# Designing an antibody against a DUF4178 domain-containing protein

Our target, from Pseudomonadota, whose residues carry no prefix: MQIVLERGVDDIVFGMTEAELVTLLGEPDKVESDSEYGITRLFYYKRKLVLNIEDSNDSCLGWLEVHNHQARWLGLNPWTLAPDILLARLGHYLHDTYAVDDYGGMESYNFDRYWLELQYVLGDLSAFNFGVTYGADDRPLWPPR

Our starting antibody Fv, with heavy (H:) and light (L:) chains each numbered sequentially: VH: QVQLQQSRAELARPGASVKMSCKASGYIYPNDRMQWVKQRPGQALEWIGYIRPGYGLTKNNQKFKDKATLTADKSSSTAYMQLSSLTSDDSAVYYCARTSGPKGYWGQGTTLTVSS VL: DIVLTQSPAILSVTPGDSVSLSCRASQSVGNLLHWYQQRSHESPRLLITYATDLASGIPSRFSGNGSGTDFTLNINSVETEDFGMYFCQQFLRGPYTFGGGTKLEIK

Co-folded model of the target and the binder:
């Protein structure tokens, strides 16, 4: 499983519709339609992925949660790296720095310009979350398919 | 293009509560932070907190923990701030702002006057 | 809480002068610093983000520099529309504190 920032995971690409994702991956194990926020969440338990379909983005995939601790980014496994090493490598790669939010039992490290969030629980990386980036017109920069 | 439209001015008595709104038009970032800022006349800006509507997460300045409650409307991209137990110190202009993404956007402000 | 100290509190200048406004953080914030302009009776307007990056639609006479704890907003050849308040804000970690402001006024 390969994480590609700004693009997706493997053949899962930002801008895909729910129908395209079901064709690619099969039926999700769980679907949560959060009418509260206009988000439909597709859960794939074996893949350990959550795919967010966003109504405000023409009901396309705009955000991925990677809970699969075997996933790789640029050949590295983020879950095996010390937190400061992972954050430094991301910072160097992006030419950017992160902000930090503490929610009590979880810390969130955010590269906001790249829509990238690392969630740490008790010092361990729990989730590698990221989304499509946006242009100067506030429209999503959908990667080519 | 994102625009933040805030609710109109409020006049309230001490001890009351008020709920003001911030509606985003052209808002397409479900995971963005919507921040709230206080400014008393002739004074500096004070950060109140933010809400992440997509996750239902809030982060509040400890100073406003028991004063301000941040929520979001599920169907219309509207954020709310409720101020409770009002005093004259709460008389201020309140701004909403979006700070993630490629641009900063600010609402026009909502003036709250707390008067006996 | 990260404290931002702005200096000077008031800066009196003639149009055409070039000025520098200071913001000092009590601990390093990297480049996670905004600069805002606020004219009388208006909402804050983003001038600079990430310490150095000019916001969309902002004239090139504005620039920002610094990182860590020491930051500067520069206004090259002040225009009459530039008078007002200037604030810095850190966004490294909550609370996302503001500086006390610098008032730029006509001499």
């Amino acid at each position: 499983m390969q994480i590609v920032l700004e693009r997706g995971v493997d053949d899962i690409v930002f801008g895909m519709t729910e129908a395209e994702l079901v064709t690619l991956l099969g039926e999700p194990d769980k679907v949560e339609s959060d009418s509260e926020y206009g988000i439909t969440r597709l859960f794939y338990y074996k893949r350990k992925l959550v795919l967010n379909i966003e109504d405000s983005n023409d009901s396309c995939l705009g955000w991925l949660e990677v809970h699969n601790h075997q996933a790789r980014w640029l050949g590295l496994n983020p879950w095996t790296l010390a937190p400061d090493i992972l954050l430094a490598r991301l910072g160097h790669y992006l030419h950017d720095t992160y902000a930090v939010d503490d929610y009590g039992g979880m810390e969130s490290y955010n590269f906001d310009r790249y829509w990238l969030e690392l969630q740490y629980v008790l010092g361990d990386l729990s989730a590698f979350n990221f989304g499509v980036t946006y242009g100067a017109d506030d429209r999503p920069l959908w990667p080519p398919r | 293009q994102v625009q933040l439209q805030q609710s109109r001015a409020e006049l309230a008595r001490p001890g009351a509560s008020v709920k003001m709104s911030c509606k985003a038009s052209g808002y397409i970032y479900p995971n963005d932070r919507m921040q709230w800022v206080k400014q008393r006349p002739g004074q500096a800006l004070e950060w109140i907190g933010y809400i992440r509507p997509g996750y239902g997460l809030t982060k509040n300045n400890q100073k406003f923990k028991d004063k301000a409650t941040l929520t979001a409307d599920k169907s219309s991209s509207t954020a709310y701030m409720q101020l409770s137990s009002l005093t004259s110190d709460d008389s201020a202009v309140y701004y909403c702002a979006r700070t993630s993404g490629p641009k900063g956007y600010w609402g026009q402000g909502t003036t709250l006057t707390v008067s006996s | 809480d990260i404290v931002l100290t702005q200096s000077p509190a008031i800066l009196s200048v003639t149009p055409g002068d070039s000025v520098s406004l200071s913001c000092r953080a009590s601990q390093s914030v990297g480049n996670l610093l905004h600069w805002y302009q606020q004219r009388s009776h208006e909402s804050p307007r983003l001038l600079i983000t990430y310490a150095t990056d000019l916001a969309s639609g902002i004239p090139s006479r504005f620039s920002g520099n610094g990182s860590g704890t020491d930051f500067t907003l520069n206004i090259n050849s002040v225009e009459t529309e530039d008078f007002g308040m200037y604030f810095c804000q850190q966004f490294l970690r909550g609370p996302y504190t503001f500086g006390g402001g610098t008032k730029l006024e006509i001499k």

Every structure and binding effect you will meet came from computer prediction, not laboratory measurement.

## Mutant 1

The sequence containing L to Y at H:57, K to L at H:103 and Y to R at L:96 was predicted to bind about as tightly as the start, which remained our template. The tyrosine kept Y103 and added M106, while the arginine traded a hydrogen bond to D101 for a salt bridge. H:103 merely grazed the target either way.

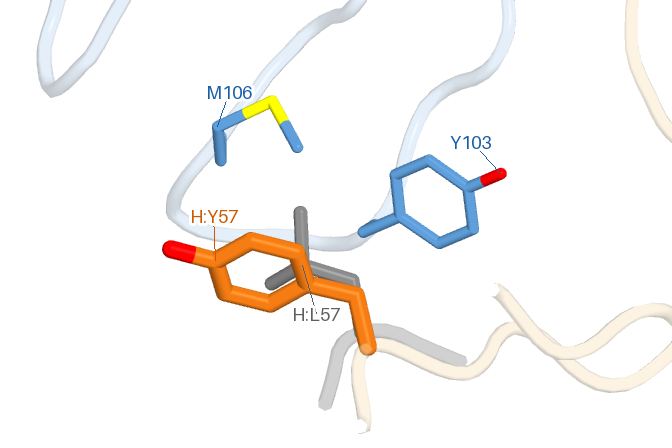
L to Y at H:57 near Y103 and M106, with the old side chain overlaid in gray, the new in orange and target residues in blue. The close-ups each come from a single predicted structure, whose polar contacts are dashed; the description keeps to bonds found in a majority of the models.

## Mutant 2

We tried L to R at L:92, in CDR-L3; predicted binding rose, making this the template. Leucine had offered only a backbone hydrogen bond to V100. Arginine kept it, packed against Y98 and hydrogen-bonded to that residue's backbone and side chain. Its long, polar-tipped arm probably explained the gain.

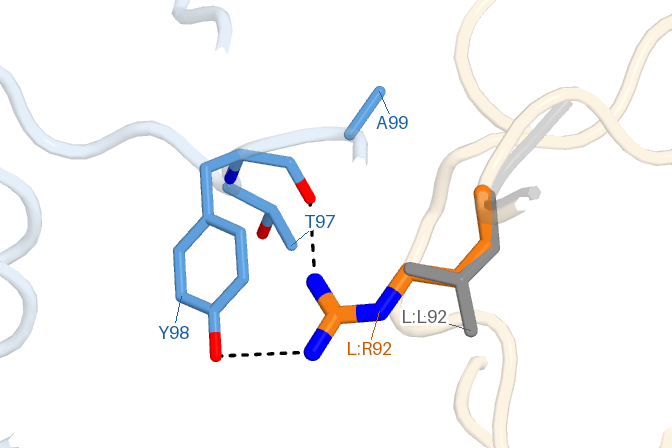
L to R at L:92 beside T97, Y98 and A99.

## Mutant 3

With I to T at H:51, L to E at H:57 and Y to F at L:96, the modelled binder was far looser than the template. H:51 made no lasting contact either way. The glutamate gave up packing on Y103 and sat near E117, likely repelling it, while phenylalanine lacked the hydroxyl that had bonded D101.

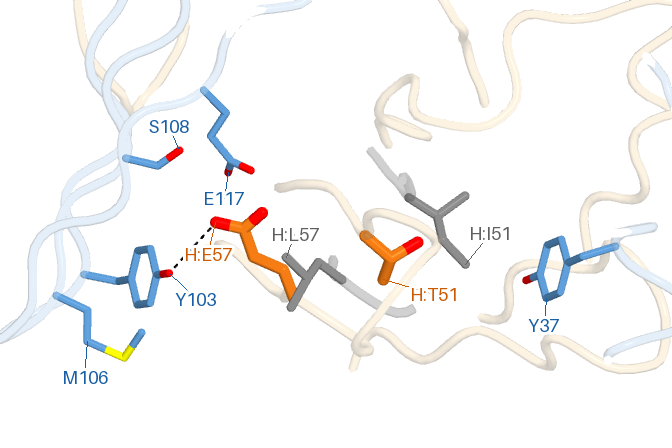
L to E at H:57 and I to T at H:51, with Y37, Y103 and E117.

## Mutant 4

The sequence containing R to K at H:52, in CDR-H2, bound with roughly unchanged predicted tightness, so the template stayed. Notice that lysine lost arginine's salt bridge to E117. Apparently that bridge contributed little.

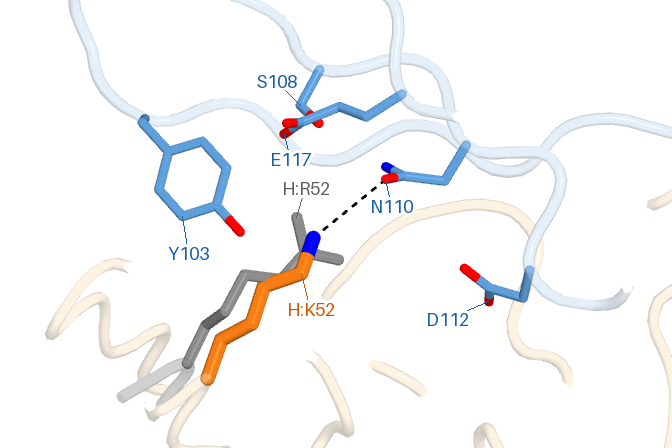
R to K at H:52 near Y103, N110 and E117.

## Mutant 5

We tried N to Y at H:31, F to E at L:91 and R to G at L:92; binding dropped sharply, per the model. The tyrosine added W115 to its W63 contact, and L:91 still only brushed A99. But glycine surrendered every Y98 contact, a plausible cost, and the whole pose shifted.

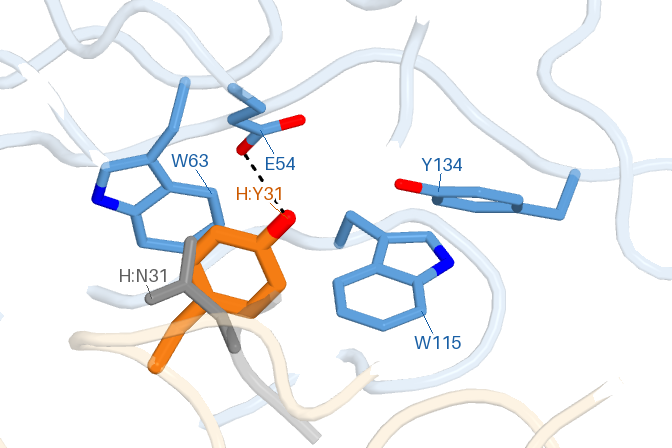
N to Y at H:31 near W63 and W115.

## Mutant 6

With Y to K at both H:27 and H:29, plus G to L at L:94, the predicted binder was tighter and became the template. In CDR-H1, H:K27 left N57, Y134 and D138 for S56 and the S35 backbone. H:K29 kept W115 and Y134 but hydrogen-bonded to S56 instead of D138. Leucine packed against D101, which glycine had scarcely reached. We could not separate their contributions.

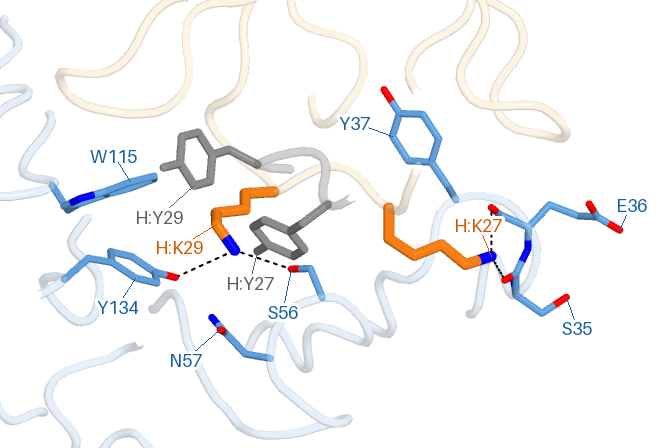
Y to K at H:27 and H:29, overlaid near S35, S56, W115 and Y134.

## Mutant 7

The sequence containing K to Y at H:27, L to N at L:32 and R to L at L:92 was predicted to bind far more loosely. Tyrosine regained N57, Y134 and D138. Asparagine exchanged packing on T97 and A99 for a hydrogen bond to the Y98 backbone. L:92 again lost Y98, making it our likeliest suspect.

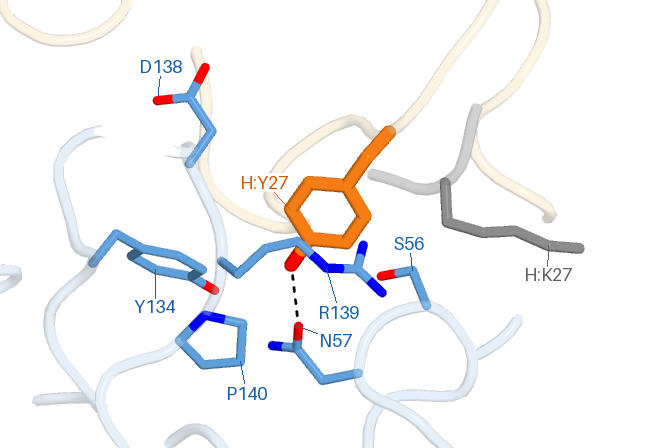
K to Y at H:27, overlaid near S56, N57, Y134 and D138.

## Mutant 8

We tried R to K at H:33, Y to D at H:55 and P to R at H:102; modelled binding fell steeply. Lysine kept the D112 salt bridge but lost D101 and N110, perhaps for want of arginine's broad, forked tip. H:55 lost its hydrogen bonds to W63 and E65, and H:102 its packing on R113 and W115.

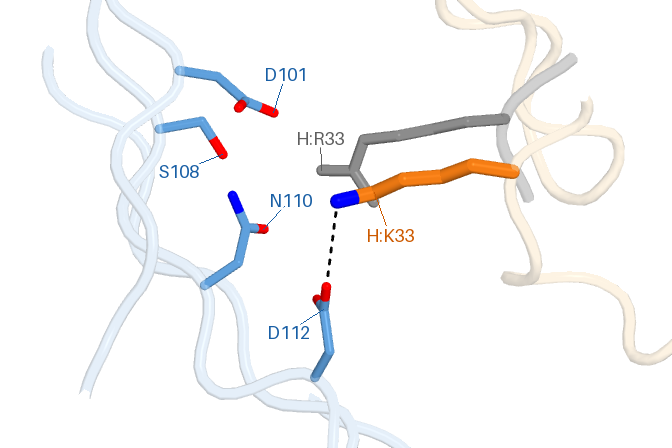
R to K at H:33 near D101, N110 and D112.

## Mutant 9

With G to L at H:54, the binder was predicted to be on par with the template, which we kept. A backbone hydrogen bond to R41 gave way to packing on I39, seemingly an even trade.

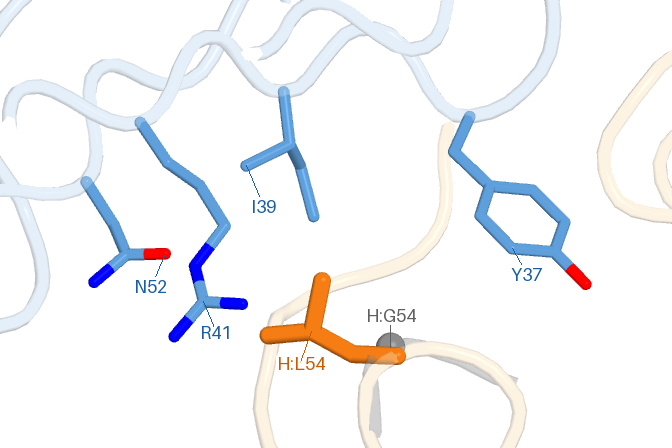
G to L at H:54 near I39 and R41.

## Mutant 10

The sequence containing K to Y at H:27, N to M at H:31 and L to N at L:32 was predicted to bind more tightly, and became the template. Where asparagine had touched only W63, flexible, hydrophobic methionine also reached N110, D112, W115, L116 and E117. H:Y27 now lay against Y37, I39 and S56 and hydrogen-bonded to E54, while L:N32 bonded the Y98 backbone. Recall that mutant 7 shared those two mutations, so adding methionine, keeping L:R92, or both probably made the difference.

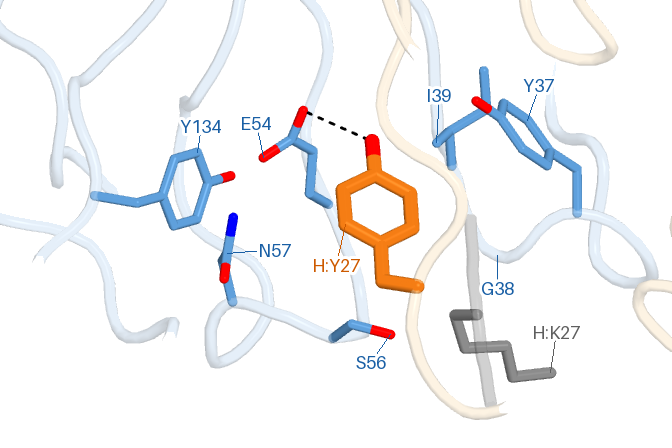
K to Y at H:27 near Y37, I39, E54 and S56.

## Mutant 11

We tried M to N at H:31, G to A at H:54 and R to K at L:92; binding dropped, per the model. Methionine's broad packing shrank to a hydrogen bond with D112, and lysine held the Y98 backbone but not its side chain. Either loss could have mattered; H:54 had little contact to lose.

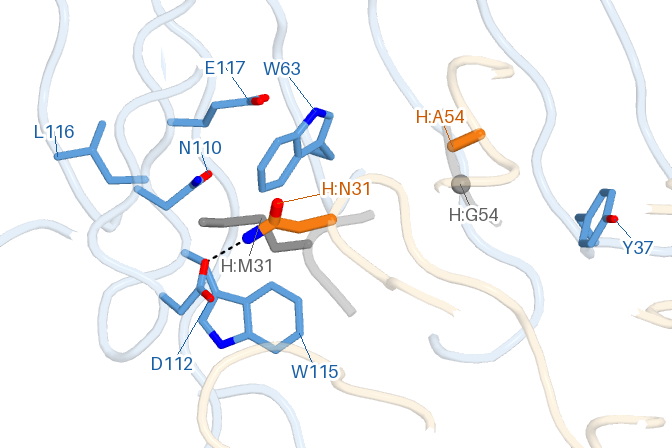
M to N at H:31 and G to A at H:54, with Y37, W63, D112 and W115.

## Mutant 12

With N to D at L:32, L to F at L:94 and Y to F at L:96, the predicted binder was far looser than the template. The original residues had engaged Y98, A99 and D101. The mutant could not be placed reliably, so its contacts offered no explanation.

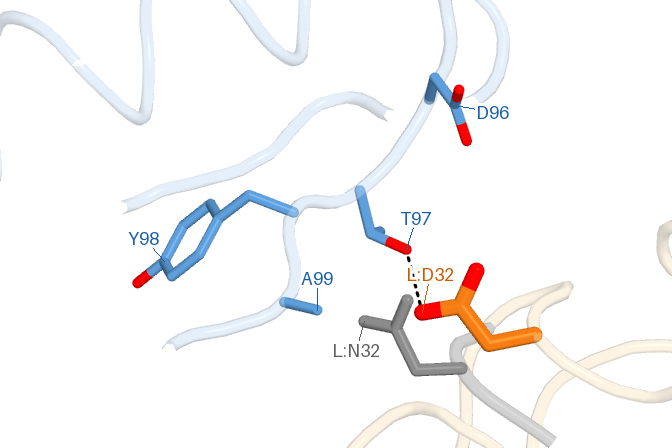
N to D at L:32 with D96, Y98 and A99.

## Mutant 13

The sequence containing Y to K at H:50, G to N at H:54 and R to I at L:93 was predicted to bind more loosely. Lysine gained a salt bridge to D101 but lost tyrosine's hydrogen bond to Y103, and isoleucine largely let go of V100. Asparagine's new bond to Y37 apparently did not compensate.

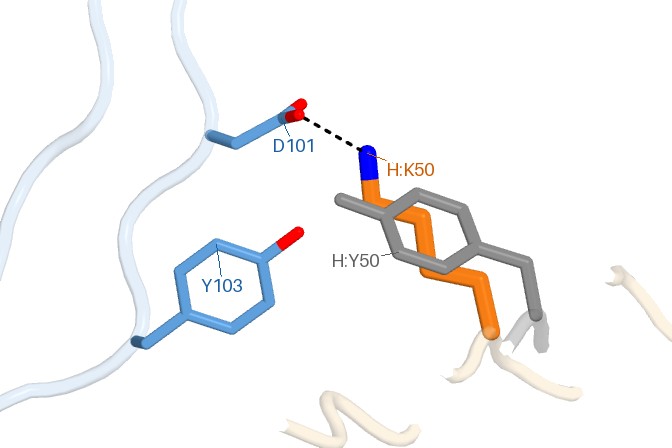
Y to K at H:50 beside D101 and Y103.

## Mutant 14

We tried R to L at H:33, S to R at H:100 and D to E at L:53; predicted binding fell heavily. Leucine lost the salt bridges to D101 and D112, the new CDR-H3 arginine took over both, and L:53 still paired with R113. Supplying the same charge from elsewhere seemed insufficient, though CDR-H1 contacts also rearranged.

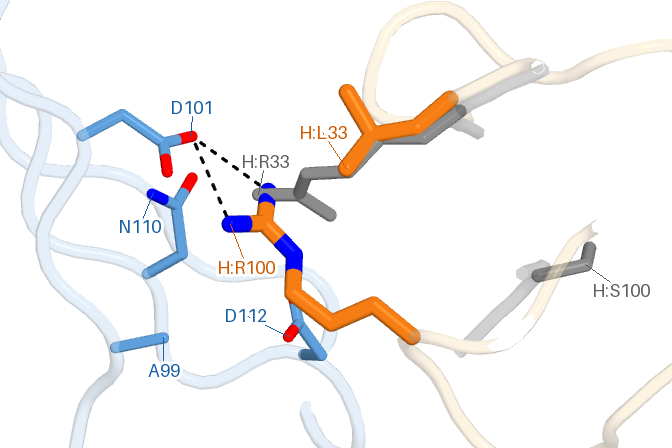
S to R at H:100 and R to L at H:33, overlaid near D101 and D112.

## Mutant 15

With S to G at H:100, Y to L at L:50 and Y to P at L:96, the modelled binder was looser than the template. H:100 still only skimmed W115, and leucine kept R113 while adding D112. Proline lost the hydrogen bond to D101, and H:Y50 lost its bonds to D101 and Y103, plausibly weakening that whole patch.

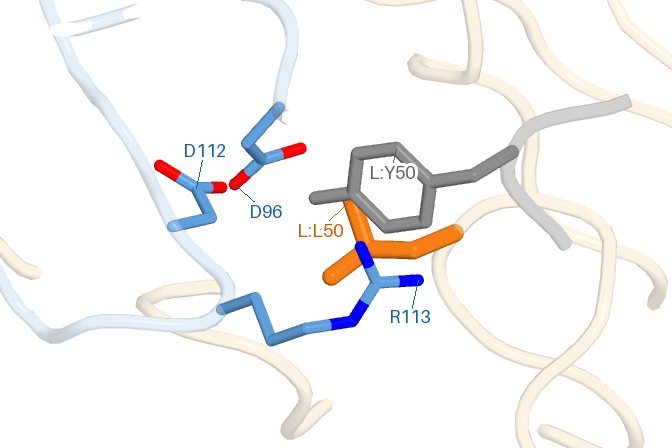
Y to L at L:50 near D112 and R113.

## What the predictions favored

Mutant 10 was our best design, predicted to bind far better than the start, with a confidently modelled interface. It differed by H:K29, H:M31, L:N32, L:R92 and L:L94.

Its sequence: VH: QVQLQQSRAELARPGASVKMSCKASGYIKPMDRMQWVKQRPGQALEWIGYIRPGYGLTKNNQKFKDKATLTADKSSSTAYMQLSSLTSDDSAVYYCARTSGPKGYWGQGTTLTVSS VL: DIVLTQSPAILSVTPGDSVSLSCRASQSVGNNLHWYQQRSHESPRLLITYATDLASGIPSRFSGNGSGTDFTLNINSVETEDFGMYFCQQFRRLPYTFGGGTKLEIK

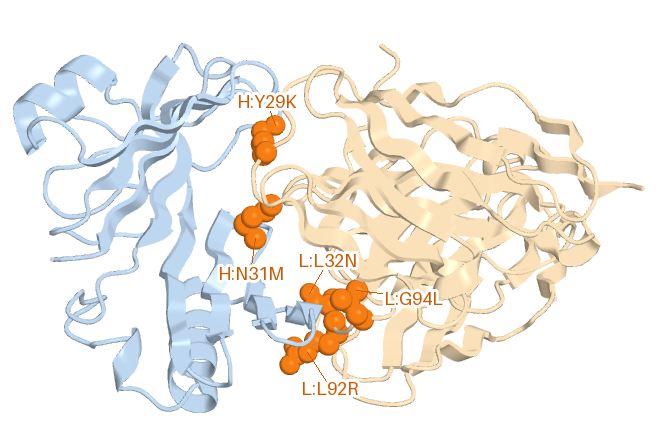
The final complex, with the target pale blue, the binder pale orange and changed side chains as orange spheres.

So what did this target want? The clearest predicted preference was arginine at L:92, holding Y98, the only gain we isolated. The other lessons came mostly from combined mutations and were less certain.

The predictions favored flexible hydrophobic packing from H:M31 against W63 and W115, with H:K29 reaching W115, Y134 and D138. Around acidic D101, they favored arginine at H:33, also bridging D112, tyrosine at H:50, and a hydrogen-bond donor, tyrosine or arginine, at L:96. Tyrosine at H:55 supplied bonds to W63 and E65, while H:52 and H:54 tolerated some change.

They argued against acidic side chains at H:55 and H:57, near the target's glutamates, against nonpolar residues at L:96, and against replacing the arginines at H:33 and L:92, even with lysine.